How does a small protein hold on to a surface that mixes greasy side chains with exposed backbone and charged groups? Burying the greasy parts pays, but every polar group that loses its water needs a new partner. Our target is a dehydratase from Alphaproteobacteria, and our binder is an 82-residue minibinder. Every structure and outcome here is computed, and none comes from measurement.

Target sequence: MPLEVGTTLPLRRIDFVNPDTMRVWAPILADPNPIHLDRDAVRAKGLGDRRVNQGVISAAYVMDMLQASFAEGFIVSFSSRFIDNVYEGETVEASAKVTAIEQIGIMVNITCDFVLTSIERGSVLIGNAVVSLPSSAFSTN

Starting binder: GLLSEATQDALRDELSKVSLDELKDNFVVIPLRNPKPIPFEDYQEVVKEIRAILKEEFGDDSYSVLVRGPPFGIIEVVIQKN

Backbone model:
């Protein structure tokens, strides 16, 4: 795939935000917020009846999408804003567009604008990221 | 520990640049190069080492920490304030 500014990256779809996965992640992340595990806590906060995904895990959907496109790279910056929660049972899609490409020595920095979208509710996380990878991995001519 | 002294110092240096206000609704991603690759089964122990450094630098441990393992002996440390 030739990489240039304006390229839309292959999207990553999560067909079902699984509450069993939220239960596994809570102790690993040391995130005690009961809205990830307890629907009564969600109701008490006025957020409906569905448990809320951990924000770091929702962001990781975007990071996984970036890593799939840039297998030899790593994320050097990730700037984001949550617009809404991601709820158990939802279908979400991570997507991105390349907005800048900069060679810095032996590395290439790829800047992307990204969005995480709930099929049901629209955009839930937006932002930009920079991925760095060796120029030898970036084939251009 | 699992993180070399040089890797721990690199983390401390990067954390000195982080504003706590930026962590509340955002994430910081800190790439760290550790000389010895860290297998997945050791990630929870690495998280404990990172959380100890966070407590030292910020005075509490009210953070969510995710460790990701991209190639080339680099780990991505993802930090969000709880």
């Amino acid at each position: 795939m030739p990489l240039e500014v304006g390229t839309t990256l292959p999207l990553r779809r999560i067909d079902f935000v699984n509450p069993d996965t939220m239960r596994v992640w809570a102790p690993i992340l040391a995130d005690p917020n009961p809205i990830h595990l307890d629907r009564d806590a969600v109701r008490a906060k006025g957020l409906g009846d569905r448990r809320v995904n951990q924000g770091v895990i929702s962001a990781a959907y975007v990071m996984d999408m970036l890593q799939a496109s840039f297998a030899e790279g790593f994320i050097v910056s990730f700037s984001s804003r949550f617009i809404d929660n991601v709820y158990e049972g939802e279908t979400v899609e991570a997507s991105a567009k390349v907005t800048a490409i900069e060679q810095i020595g032996i590395m290439v920095n790829i800047t992307c604008d990204f969005v995480l979208t709930s099929i049901e509710r629209g955009s839930v996380l937006i932002g930009n990221a920079v991925v760095s990878l060796p120029s030898s991995a970036f084939s251009t001519n | 520990g699992l993180l070399s002294e040089a890797t721990q110092d690199a983390l401390r240096d990067e954390l000195s640049k982080v504003s706590l206000d930026e962590l509340k609704d955002n994430f910081v991603v800190i790439p760290l190069r550790n000389p010895k690759p860290i297998p997945f089964e050791d990630y929870q122990e690495v998280v404990k080492e990172i959380r100890a450094i966070l407590k030292e630098e910020f005075g509490d441990d009210s953070y969510s920490v995710l460790v990701r393992g991209p190639p080339f002996g680099i780990i991505e440390v993802v930090i969000q304030k709880n």

Each candidate mutates the working design, the best binder so far, and is compared with it.

On the binder's strands, L66 rests on target W25 and V56, V78 lies against target M63, and Q80 grazes target V56. What should we expect from L66F+V78R+Q80T? Probably much weaker binding. No reliable bound structure emerges. Arginine may be a poor neighbour for a greasy methionine, but we cannot single out one mutation.

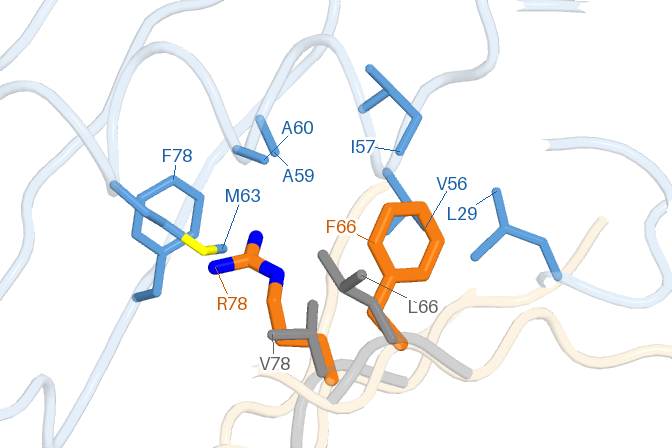
L66F and V78R, overlaid on the earlier pose near target V56 and M63, with old side chains gray, new ones orange and target residues blue. Throughout, dashed lines are the polar contacts of just the one model drawn; a bond that most other predictions lack is treated as absent in the text.

Binder E76, on the third strand, lies against target F74 and I75 and hydrogen-bonds to the I75 backbone. Say we make E76Q: gain, loss or no real change? A large predicted loss, with the placement now uncertain. Glutamine has nearly the same shape, so the charged carboxylate may be the better partner for that backbone.

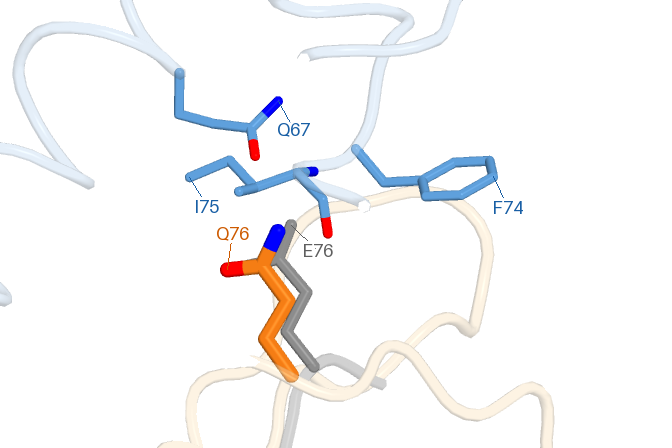
E76Q beside target Q67, F74 and I75.

R51, in the binder's third helix, only brushes target L29 and A30. What is R51K likely to do to binding? Likely diminish it greatly, for the complex no longer models convincingly. The positive charge is kept, and such faint contacts do not explain the result.

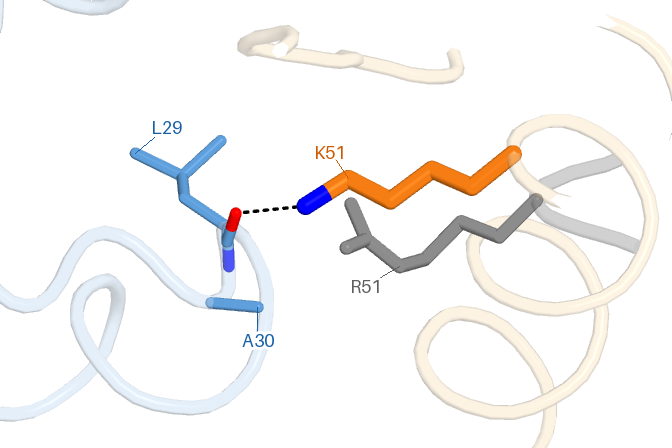
R51K near target L29 and A30.

The binder's helical D25 skims target S80, while L66 and V78 cover target W25, V56 and M63. Would you call D25R+L66I+V78I a stronger or weaker binder? Far weaker, by prediction, with no trustworthy pose. Either the charge reversal or the reshaped hydrophobic side chains could be responsible.

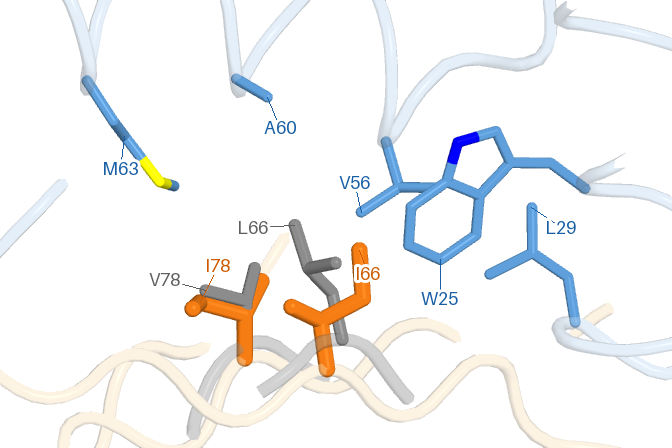
L66I and V78I among target W25, V56 and M63.

Return to binder E76, bonded to the target I75 backbone, and Q80, at the edge of target V56. Should E76Q+Q80G bind worse than the working design? Yes, far worse in the prediction, and its position is unresolved. E76Q does this alone, so we learn little about the glycine.

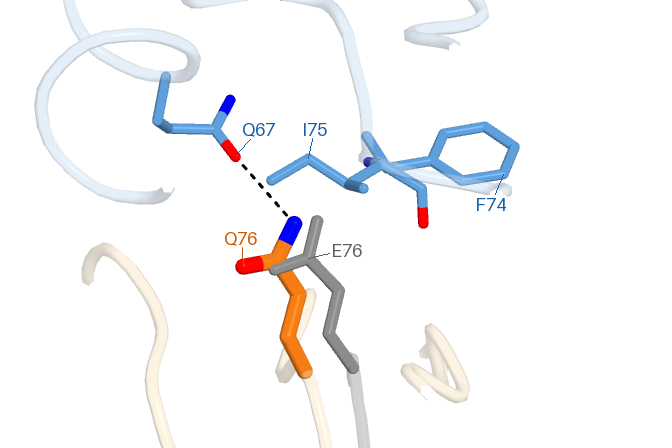
E76Q with target Q67, F74 and I75.

Binder P31 sits on target F74 and V76, L66 on target W25 and V56, and the terminal N82 just reaches the target loop from A30 to P32. Imagine P31M+L66W+N82R: how would affinity compare? Expected affinity is much lower, and no dependable complex forms. All the replacements are larger, so crowding is plausible, though unproven.

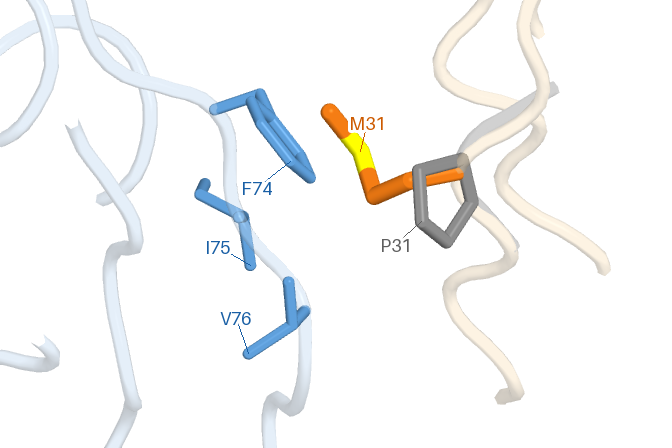
P31M, overlaid on the earlier pose, by target F74, I75 and V76.

Binder D25 is barely in reach of target S80, and L66 leans on target W25 and V56. What outcome do you expect for D25N+L66F? Probably diminished binding. N25 stays marginal, while F66 adds target L29 and A60. Binder F40 and Y43 reach target W25, but binder V29 leaves target F78. Perhaps the larger ring shifts the binder, trading one patch for another.

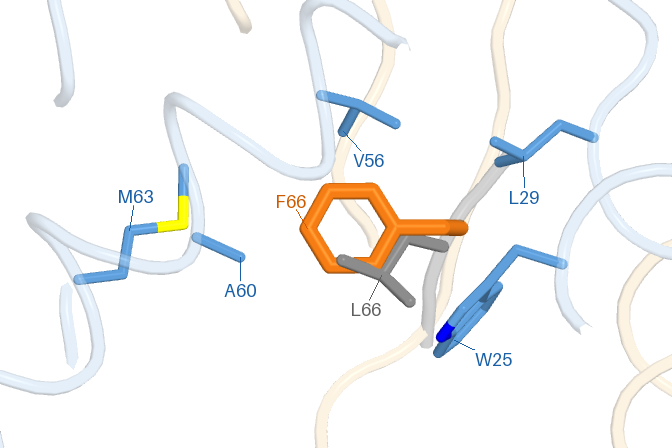
L66F among target W25, L29, V56 and A60.

Binder V65 lightly touches target I28 and L29, and E76 lies across target F74 and I75. Suppose we build V65I+E76P: gain, loss or neither? A large computed loss, without a credible binding mode. Proline lacks both a carboxylate and a backbone NH, making it the natural suspect, although this pair cannot prove it.

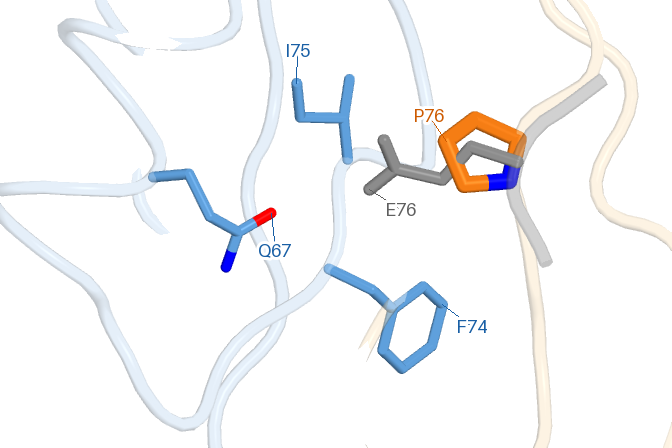
E76P near target Q67, F74 and I75.

I30 and R33, on the binder's first strand, make no lasting target contact, and N82 grazes target A30, D31 and P32. What might I30V+R33P+N82I do to binding? Likely enhance it, and this becomes the working design. V30 and P33 stay clear of the target, while I82 settles against target D31. Binder F40 now meets target W25 and I28, and binder Y43 meets W25. Better seating of that helix may help, but the mutations share the credit.

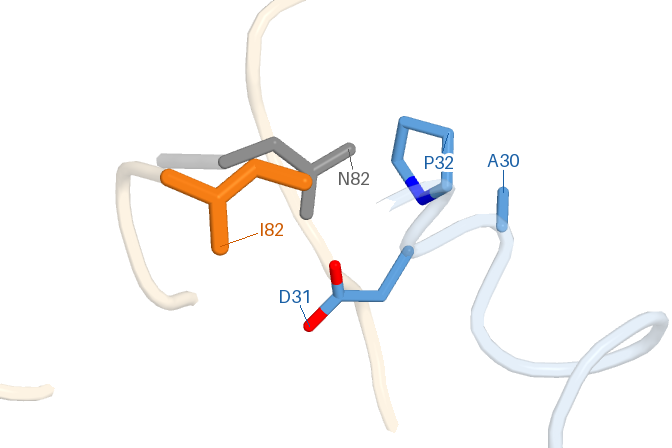
N82I beside target A30, D31 and P32.

G69, in a binder loop, has no steady partner on the target. With G69E, is the binder stronger or weaker? Stronger, the model says, and we carry it forward. E69 makes no steady contact either. Yet binder V65 gains a backbone-to-backbone hydrogen bond with target L29, and binder R68 bonds to the target M63 backbone, while binder F27 leaves target F82. Replacing flexible glycine may steady the loop and its adjoining strand.

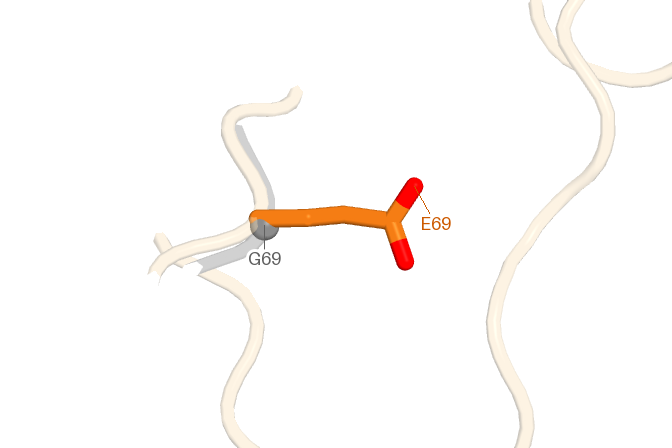
G69E, with no target residue close enough to draw.

Binder P71 now skims target Q67, A71 and E72, and Q80 hydrogen-bonds to the target V56 backbone. Should P71R+Q80N bind worse than the working design? Yes, it is predicted to be far worse. R71 lies against target E72 and bonds to its backbone, but the shorter N80 loses the V56 bond. Binder S64 and V65 also release target L29, and R68 loses its bond to target M63. The new contacts apparently cannot repay those losses.

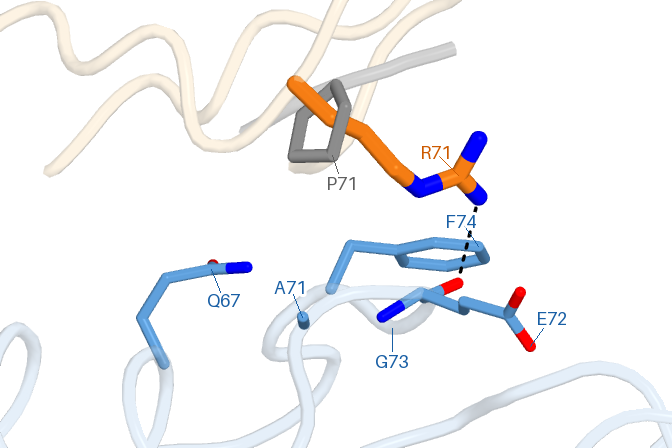
P71R near target Q67, A71 and E72.

Y63, on the binder's second strand, makes only glancing contact with target L29 and A30. If Y63G is the sole difference, how does affinity compare? It is modelled as much lower. G63 loses touch with the target, and its neighbours S64 and V65 lose their hydrogen bonds to target L29. Glycine is a poor strand former and probably loosens this stretch.

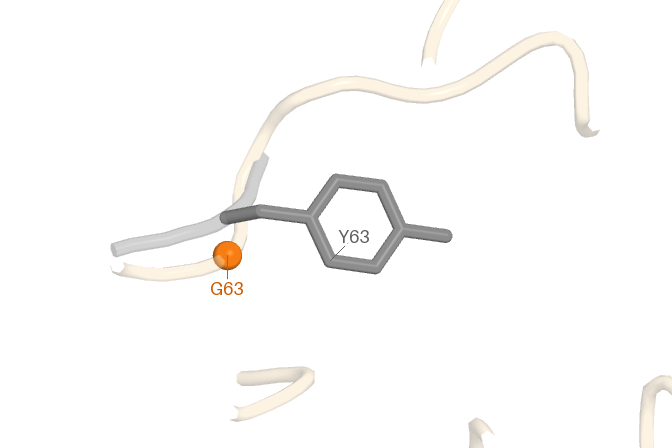
Y63G, with no target residue near enough to show.

Binder F40 covers target W25 and I28, R68 contacts target M63 and forms a salt bridge with target D64, and E76 holds target I75. What do you expect of F40I+R68L+E76W? Probably much poorer binding. The model cannot place this binder with confidence. Neither leucine nor tryptophan can replace a charged partner, and the smaller residue at 40 may also cost something.

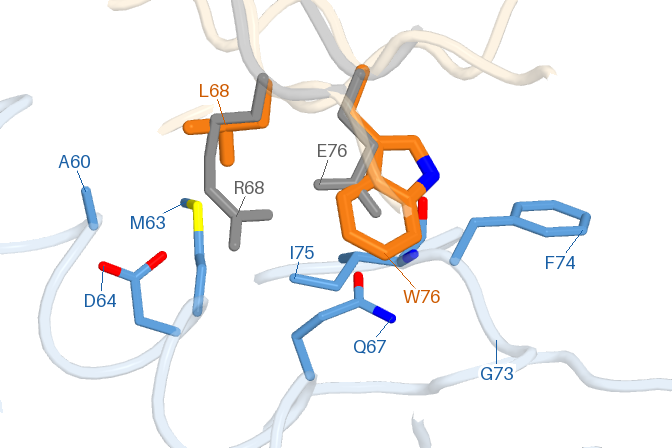
R68L and E76W, overlaid on the earlier pose, near target M63, D64, F74 and I75.

The binder's own I75, on its third strand, has no persistent target contact. Say we introduce I75A: gain, loss or no change? A large predicted loss. Alanine stays out of contact too, but binder V29 and P31 slip off target F78 and V76, and binder V65 loses its bond to target L29. The isoleucine probably supports the fold that presents these residues.

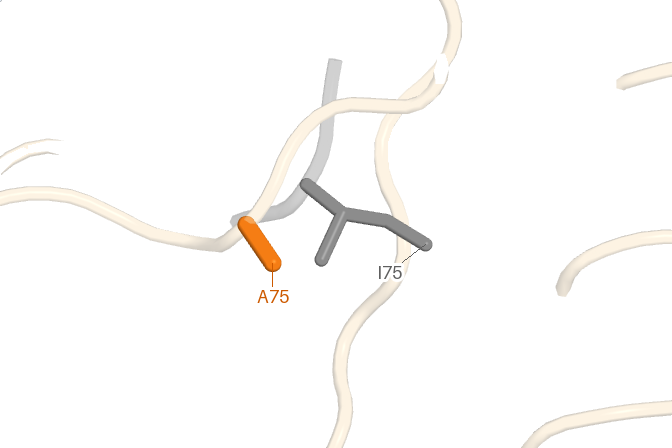
I75A, with no target residue within drawing range.

In the binder's third helix, Y43 rests on target W25, and R51 now rests on target A30. What is Y43L+R51K likely to do? Likely improve binding, so both join the working design. L43 and K51 keep those partners, and binder S64 gains target D31, although R68 loses its bond to the target M63 backbone. Leucine may fit the tryptophan more comfortably. But R51K alone fared badly in the starting binder, so context seems to matter, and neither mutation earns separate credit.

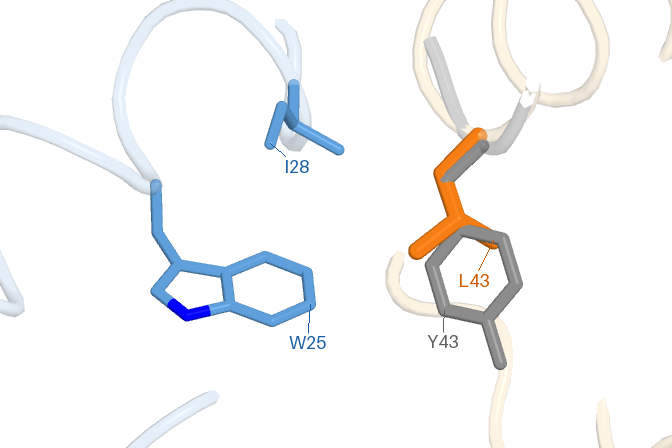
Y43L beside target W25 and I28.

Binder P70 lies on target F74, binder I75 has no regular partner, and E76 bonds to the target I75 backbone. Would P70G+I75A+E76Q be stronger or weaker? Weaker, as computed. G70 loses contact and A75 just brushes target F74. Q76 keeps F74 but exchanges the backbone bond for one to target Q67. Binder N26 loses a bond to target S80, and binder V29 leaves target F78, suggesting a looser hold along the target's strands.

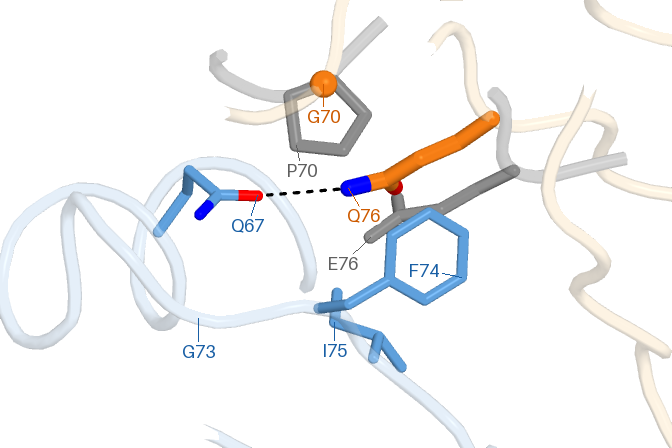
E76Q and P70G near target Q67, G73, F74 and I75.

Binder E76 still lies on target F74 and I75, bonded to the latter's backbone. Should E76P by itself bind worse than the working design? Yes, far worse by prediction, with no well-defined complex. Proline probably both removes the hydrogen bond and distorts the strand.

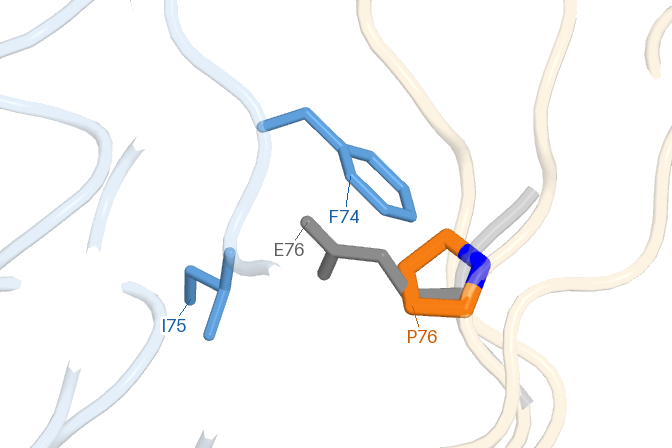
E76P beside target F74 and I75.

The best design overall carries I30V+R33P+Y43L+R51K+G69E+N82I. It is predicted to bind far better than the starting binder, with a confidently modelled interface.

Final binder: GLLSEATQDALRDELSKVSLDELKDNFVVVPLPNPKPIPFEDLQEVVKEIKAILKEEFGDDSYSVLVREPPFGIIEVVIQKI

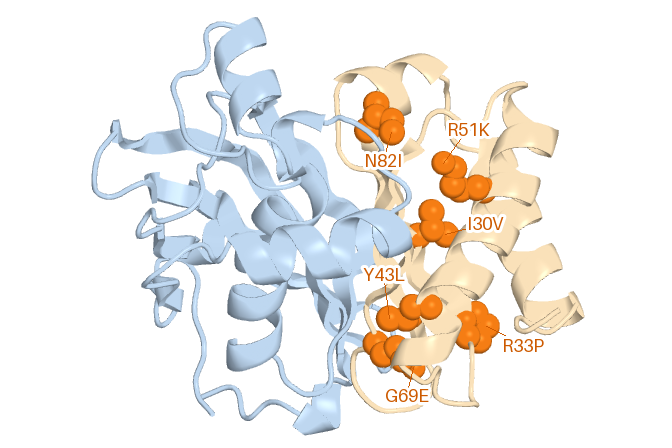
The whole final complex, with the target pale blue, the binder pale orange and side chains that differ from the start as orange spheres.

So what does this target want? The predictions favor hydrophobic cover on both its helices and its strands. Binder F27 lies against target V56, A59 and F78, while V29 and P31 cover target residues F74 to V76 and F78. Binder F40, L43 and L66 gather around target W25, and V78 meets target M63. Of these, F27 and V29 are never mutated, so their role is inferred from contacts alone.

The predictions also favor well-placed polar partners: glutamate at binder 76 for the target I75 backbone, arginine at 68 for target D64, asparagine at 26 for target S80, and a strand at 64 and 65 that hydrogen-bonds to target L29. Behind the interface, they favor substantial side chains at binder 63 and 75, and glutamate over glycine at 69. They argue against replacing E76 with glutamine or proline, against stripping those supporting side chains, and against assuming that a bulkier residue or an added contact will raise the predicted affinity.